Q: The target is an immunity protein Imm33 domain-containing protein from Actinomycetes.

Target sequence: MEFIPNAGACLATLNVINRTGVVRWMVRVPSQMPADNGWQIMSHLDTTEYLNDLANWQIVDFNDLCAIEPALIGIWDMPVGSDLQIVRDDRIRIFDTPTGREIPVEAWYVPPDKRA

Starting nanobody: QVQLQESGGGLVQPGGSLRLSCAASGFTISDYNMSWVRQAPGEGREWVSSITHYLARKYYADSVKGRFTIARDNVKNTLYLLMDSLKSDDTAVYYCARLDFGPYDVEISWGQGTQVTVSS

A model of the two together, with the target as the first chain:
Amino acid sequence: MEFIPNAGACLATLNVINRTGVVRWMVRVPSQMPADNGWQIMSHLDTTEYLNDLANWQIVDFNDLCAIEPALIGIWDMPVGSDLQIVRDDRIRIFDTPTGREIPVEAWYVPPDKRA
Amino acid sequence: QVQLQESGGGLVQPGGSLRLSCAASGFTISDYNMSWVRQAPGEGREWVSSITHYLARKYYADSVKGRFTIARDNVKNTLYLLMDSLKSDDTAVYYCARLDFGPYDVEISWGQGTQVTVSS
């Protein structure tokens, strides 16, 4: 499944990959490798101790994570330094972690084949 | 009950330094994303800096980057803002805020503010 052309790879926790938890927290950091898009994808279950253990992380295809959590398509092109939360009520909402401001749906990435 | 009490404001010359403190009670400061927000007279609120609970990641507005430092002391349950190279544009009431990203919405708890005045 390819939602985003050339999206590359990212880091995600085992709770995300194994669907034990749901995607909650996403941070984009500088990448040292072209294939690494810089995203780090974490679940609502991931404690600080869990995140500090490298055994709980894996390199995965970003598009595979979009199949698990489609809201990740919307964050794809947000810049390095982005730190985001998913909050769920009657719909999916994405917030900027540092400011607590909502990222409006108009600012979400839309794949080329889904554009009007 | 959640309470945030700021202190350390005052009058300072341009180029001076101040340290603001925010004593927290009713919750453990390291469990939440914490922020400093300021409001100049007649203006809206401007986000200044945040420290996240996960990994204590620090973020700064472009207007203060390189001059201000956010920190927390988990033993004293206190948030700090170290302000260097102060300019007249930094004159504002500074608020401490707790950001709670709950399952259904974002709740913000505010302190009462401390005045910083940068004047020659």
């Amino acid at each position: 499944m390819e939602f985003i052309p050339n999206a590359g790879a990212c880091l995600a926790t085992l709770n995300v990959i194994n669907r034990t938890g749901v995607v909650r927290w996403m941070v984009r950091v500088p990448s040292q490798m072209p294939a690494d898009n810089g995203w780090q994808i974490m679940s609502h279950l991931d404690t600080t101790e869990y995140l500090n253990d490298l055994a709980n992380w894996q390199i995965v295809d970003f598009n595979d994570l979009c199949a698990i959590e489609p809201a990740l398509i919307g964050i794809w092109d947000m810049p390095v330094g982005s730190d985001l939360q998913i909050v769920r009520d009657d719909r999916i909402r994405i917030f900027d972690t540092p400011t607590g401001r909502e990222i409006p749906v108009e600012a979400w990435y839309v794949p080329p084949d889904k554009r009007a | 009950q959640v309470q945030l009490q700021e202190s350390g404001g005052g009058l300072v010359q341009p180029g001076g330094s101040l340290r603001l403190s925010c004593a927290a009670s009713g919750f453990t400061i390291s469990d939440y994303n914490m922020s400093w927000v300021r409001q100049a007279p007649g203006e809206g609120r401007e986000w200044v800096s945040s420290i996240t609970h996960y990994l204590a990641r620090k973020y700064y507005a472009d207007s203060v980057k390189g001059r201000f430092t956010i920190a927390r002391d988990n033993v004293k349950n206190t948030l700090y803002l170290l302000m260097d190279s102060l300019k007249s544009d930094d004159t504002a009431v500074y608020y401490c805020a707790r950001l709670d990203f709950g399952p259904y919405d974002v709740e913000i708890s505010w302190g009462q503010g401390t005045q910083v005045t940068v004047s020659s």

A: All structures and changes in binding described here are computed predictions, not laboratory measurements.

Q: What does Y to F at position 54, in the nanobody's CDR2, do?

A: Predicted affinity is about the same, so the starting design remains the incumbent. Tyrosine lies against target W25, D46, T47 and L51 and hydrogen-bonds to the D46 backbone. Phenylalanine loses that bond but rests on target W25, T48 and L51, suggesting that the ring matters more than its hydroxyl.

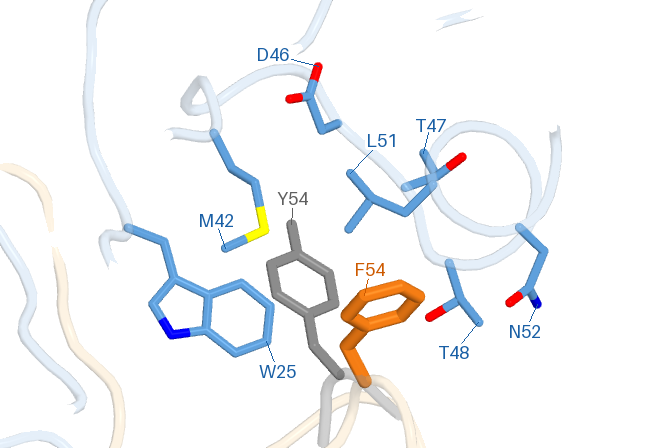
Y to F at position 54, with the old side chain gray, the new one orange and target residues, including W25, D46 and L51, blue. The close-ups each come from a single predicted structure, whose polar contacts are dashed; the text counts only contacts that most of the models share.

Q: And V to W at position 106, in CDR3?

A: The calculation disfavors it. Valine sits against target F95, whereas the tryptophan variant cannot be placed reliably. The much larger side chain may not fit there.

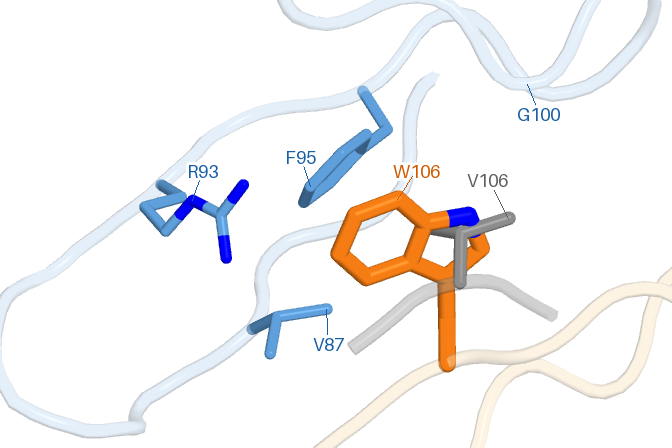
V to W at position 106, near target V87 and F95.

Q: What about F to D at position 101, also in CDR3?

A: It gives a poorer predicted binder. Phenylalanine contacts target Q85, F95, T97 and G100, while its backbone hydrogen-bonds to target R24. The aspartate variant has no dependable modelled position, but a short, charged group probably replaces that broad ring badly.

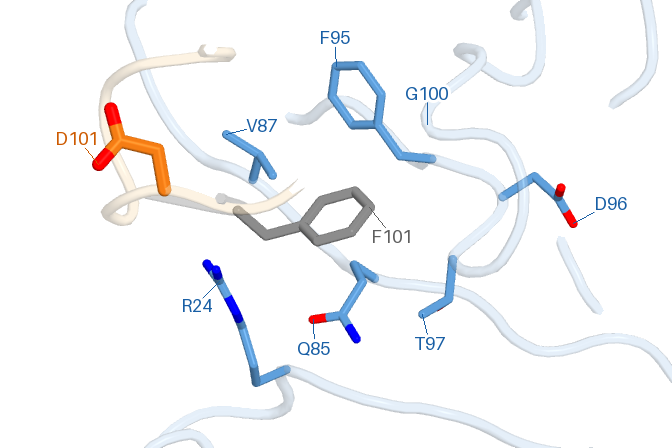
F to D at position 101, overlaid on the earlier design's pose, with target R24, Q85, F95 and T97.

Q: How does L to I at position 99, in the same loop, fare?

A: Predicted affinity is higher, and this variant becomes the incumbent. Leucine touches target T99, while isoleucine reaches both T99 and G100. Branching closer to the backbone may fit this target loop more snugly.

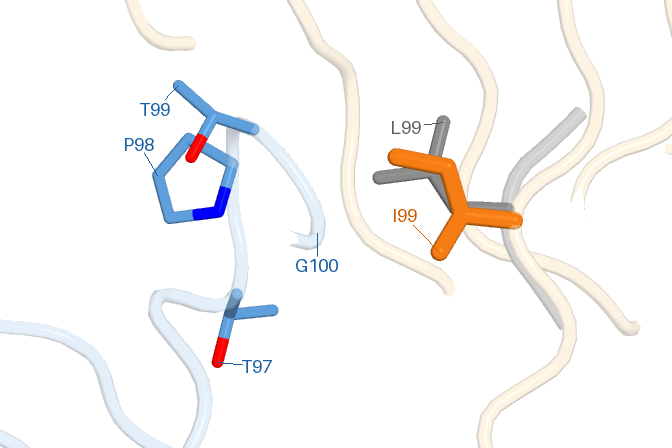
L to I at position 99, beside target T99 and G100.

Q: What happens with H to P at position 53, in CDR2?

A: The substitution is predicted to stabilize the complex and is carried forward. Histidine has no consistent partner, whereas proline lays its nonpolar ring against target W25. Elsewhere, binder N33 gains contact with target T97, and binder Y54 packs against target L51 and hydrogen-bonds to its backbone, though binder L55 leaves W25. Proline may also help by reshaping CDR2.

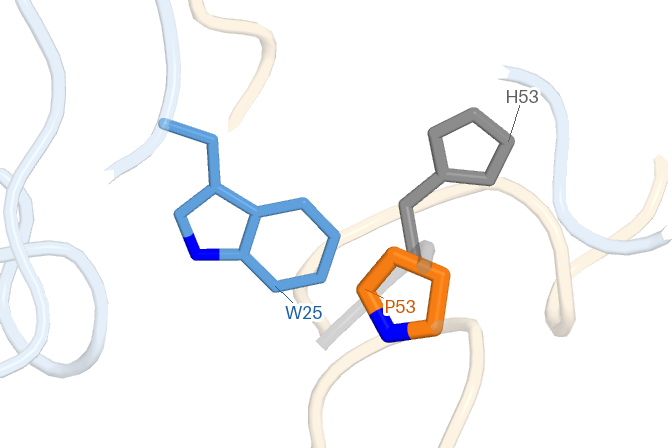
H to P at position 53, beside target W25.

Q: And S to L at position 35, in CDR1?

A: The calculation finds little difference, so serine stays. Its hydrogen bond to the target P98 backbone gives way to a leucine that only grazes P98 and T99. Binder N33, R57 and F101 also lose their links to target T97, Q40 and G100, respectively. The contacts do not explain why these losses are tolerated.

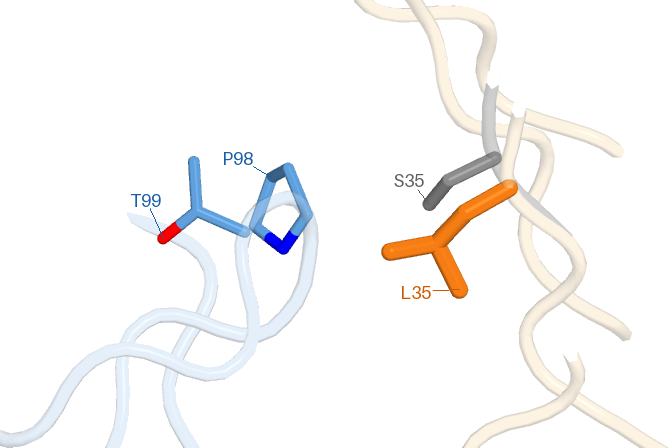
S to L at position 35, near target P98 and T99.

Q: What comes of S to A at position 50, in CDR2?

A: Predicted affinity is far lower. Alanine still touches target P98 but lacks the hydroxyl that bonds to its backbone, which suggests that this hydrogen bond is important.

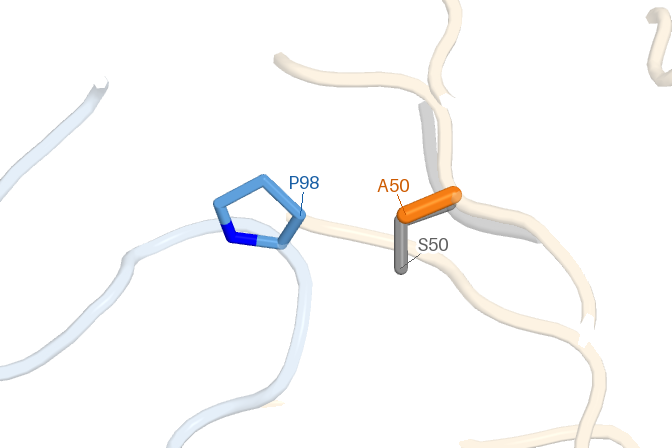
S to A at position 50, beside target P98.

Q: How about Y to D at position 54?

A: It is strongly disfavored by the calculation. The incumbent's tyrosine covers target W25, L51 and N52 and bonds to the L51 backbone. No trustworthy pose emerges with aspartate, whose charge and small size probably suit this largely nonpolar patch poorly.

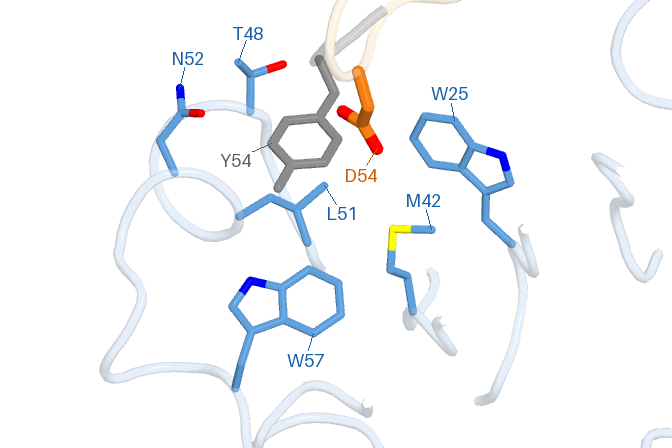
Y to D at position 54, overlaid on the earlier design's pose, with target W25, L51 and N52.

Q: What does the round with F to N at position 101 show?

A: The variant is a much poorer predicted binder. Its placement is uncertain, so no new contacts can be assigned. Since neutral asparagine and charged aspartate both fall short, the likely common cause is losing the ring against target F95 and its neighbors.

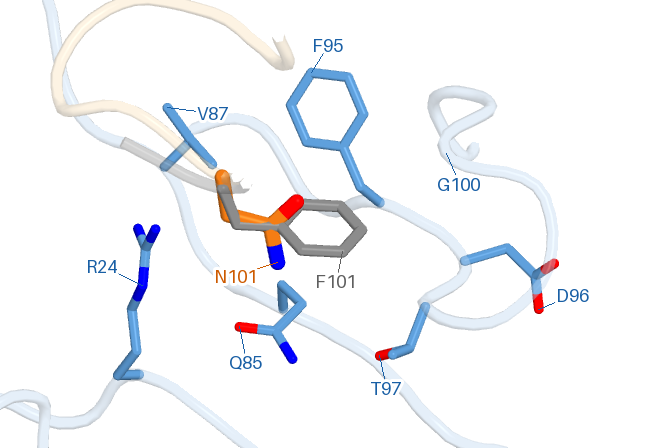
F to N at position 101, overlaid on the earlier design's pose, with target Q85, F95 and T97.

Q: And Y to V at position 54?

A: Predicted affinity is lower. Valine contacts target W25, T48 and L51 but gives up N52 and the bond to the L51 backbone. Binder L55 picks up target L51, while binder P53 loses target W25. A small hydrophobic group seems only a partial substitute for an aromatic ring.

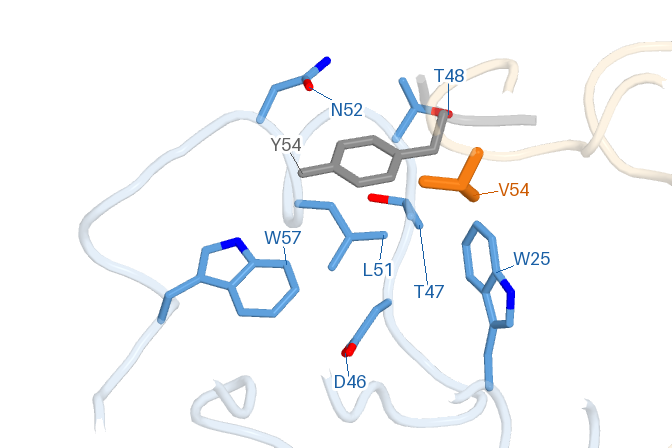
Y to V at position 54, among target W25, T48, L51 and N52.

Q: What is the effect of R to K at position 57, in CDR2?

A: It is predicted to destabilize the complex greatly. Arginine lies along target V27 and hydrogen-bonds to target Q40, while lysine holds no steady contact. Positive charge alone appears insufficient, and arginine's reach and flat guanidinium group may be what count.

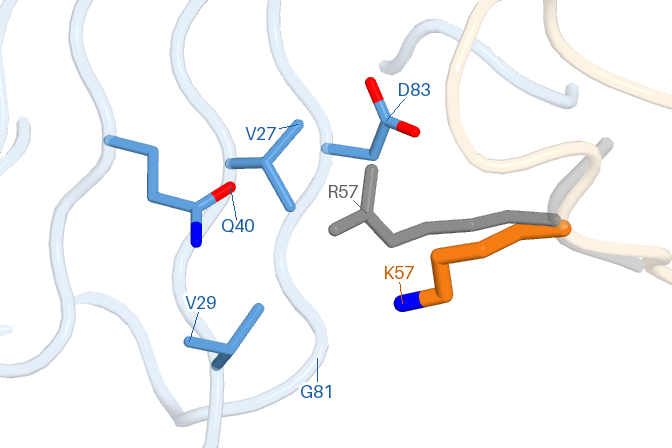
R to K at position 57, near target V27, Q40 and D83.

Q: How does P to F at position 103, in CDR3, turn out?

A: This is a better predicted binder and the new incumbent. The backbone-to-backbone hydrogen bond with target R88 persists, and the phenyl ring adds packing against target V22, H44 and R88. Covering that extra surface plausibly explains the gain.

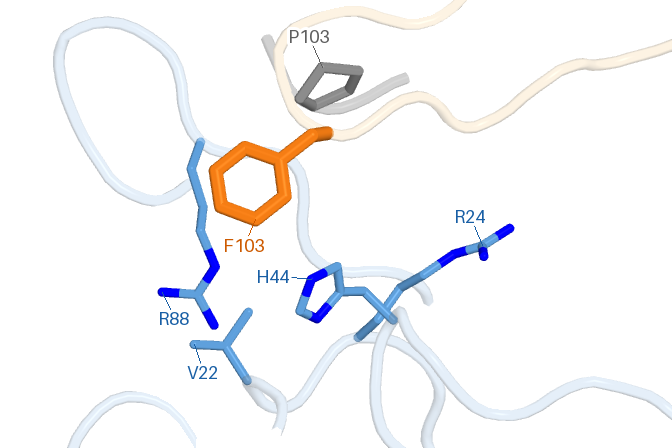
P to F at position 103, among target V22, H44 and R88.

Q: What about D to I at position 105, further along CDR3?

A: The calculation disfavors it heavily. Both side chains merely brush target V87, so the contacts offer no explanation. The loop may need a polar or acidic residue here.

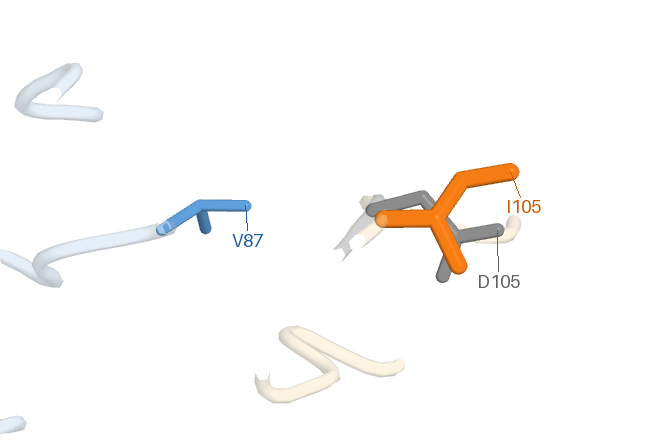
D to I at position 105, near target V87.

Q: And next door, Y to Q at position 104?

A: Predicted affinity is much lower. Tyrosine only skims target V87, R88 and D89, while glutamine settles against R88, so direct contacts do not account for the drop. The ring might instead support the shape of CDR3.

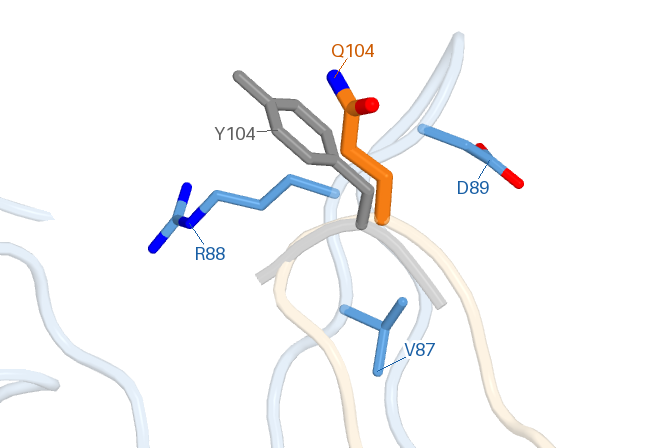
Y to Q at position 104, beside target V87, R88 and D89.

Q: What does Y to F at position 59, in CDR2, do?

A: It is predicted to destabilize the complex. The ring stays on target P98 but loses both its hydrogen bond and its packing with target D83. Binder R57 gains a salt bridge to D83 and a bond to the target G81 backbone, apparently without making up for the missing hydroxyl.

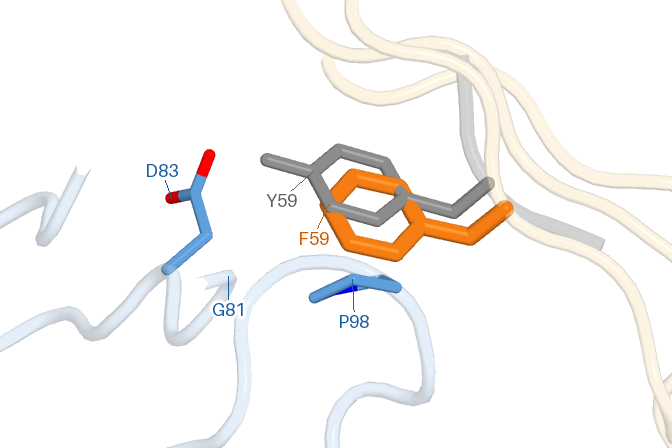
Y to F at position 59, with target G81, D83 and P98.

Q: How does the round with D to E at position 105 go?

A: Predicted affinity is essentially unchanged, and the incumbent keeps aspartate. Either acid makes only glancing contact with target V87. Set beside the isoleucine result, this fits a preference for charge or polarity over any exact length.

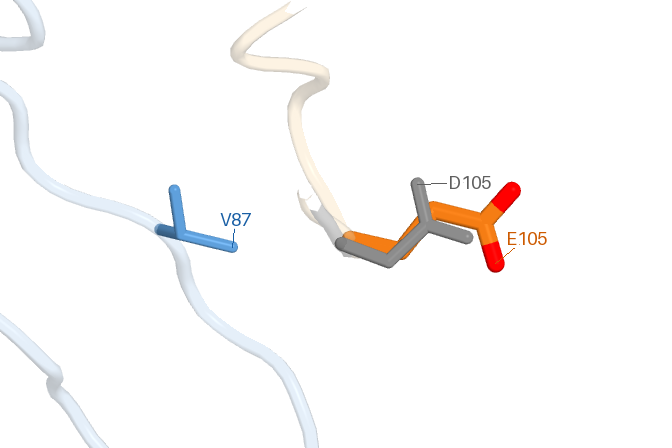
D to E at position 105, near target V87.

Q: And F to Y at position 103?

A: Tyrosine makes a poorer predicted binder. It retains the packing with target V22, H44 and R88 and the backbone bond to R88, so the contacts leave the result unexplained. Its hydroxyl could be partly buried without a partner.

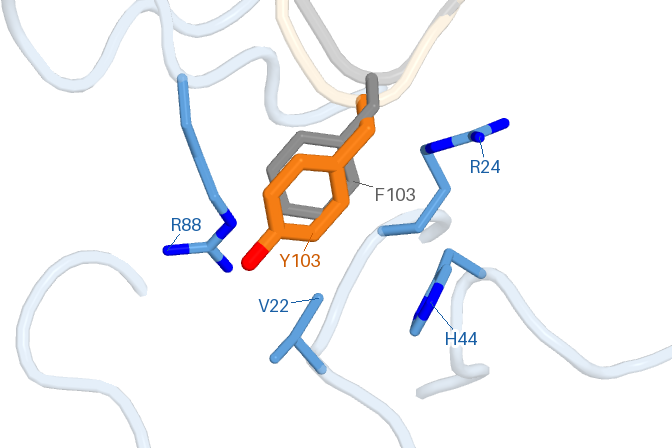
F to Y at position 103, among target V22, H44 and R88.

Q: What follows from Y to S at position 54?

A: The calculation strongly disfavors it. Tyrosine now spans target W25, L51, N52 and W57 and bonds to the L51 backbone. Serine keeps only W25 and adds a hydrogen bond to target T48. Binder L55 replaces binder P53 against W25, and binder F103 loses target V22. One new polar bond seems unable to replace the ring's broad coverage.

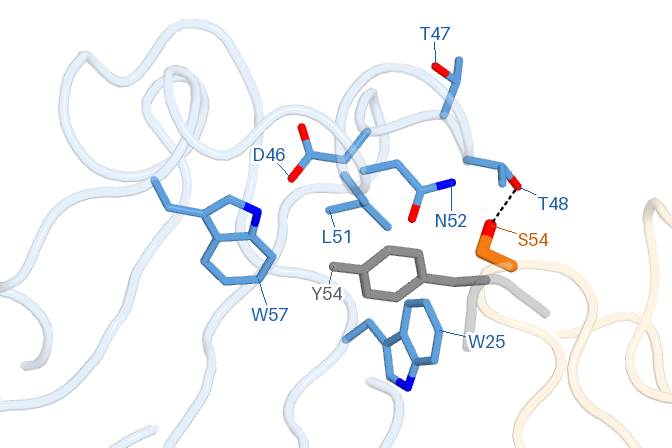
Y to S at position 54, among target W25, T48, L51 and W57.

Q: Which design ranks highest overall?

A: It is the one combining L to I at position 99, H to P at position 53 and P to F at position 103. Its predicted affinity is far higher than the starting design's, and its interface is modelled with confidence.

Final sequence: QVQLQESGGGLVQPGGSLRLSCAASGFTISDYNMSWVRQAPGEGREWVSSITPYLARKYYADSVKGRFTIARDNVKNTLYLLMDSLKSDDTAVYYCARIDFGFYDVEISWGQGTQVTVSS

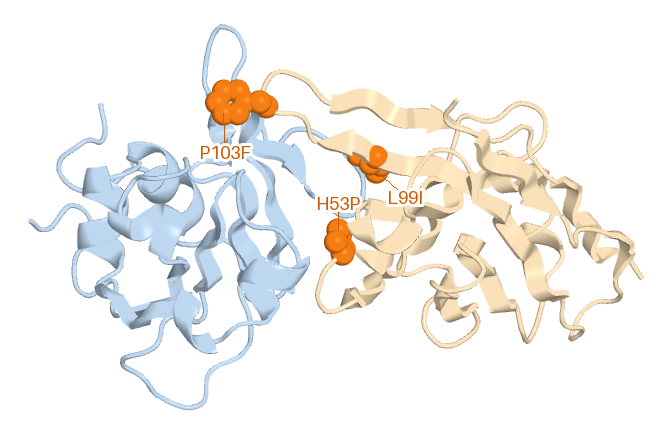
The whole final complex, with the target pale blue, the binder pale orange and the substituted binder side chains P53, I99 and F103 as orange spheres.

Q: What does this target want from a binder?

A: The predictions favor aromatic rings on three patches: tyrosine or phenylalanine at binder position 54 against target W25 and L51, phenylalanine at 101 against target F95 and its neighbors, and phenylalanine at 103 against target V22, H44 and R88. Smaller nonpolar residues complete the fit, with binder P53 on target W25, binder I99 near the target's T99 loop and binder V106 on target V87 and F95.

They also favor specific polar groups. Binder S50 bonds to the target P98 backbone, alongside the more tolerant S35 and the untested framework residue W47, and binder Y59 offers its hydroxyl to target D83. Arginine is preferred at binder position 57, as are tyrosine at 104 and an acid at 105, although those last two hardly meet the target.

The calculation argues against small or charged replacements for the binder's rings at 54 and 101, tryptophan at 106, lysine at 57, glutamine at 104 and isoleucine at 105. Even one hydroxyl matters: predicted affinity falls when it is removed at 50 or 59, or added at 103.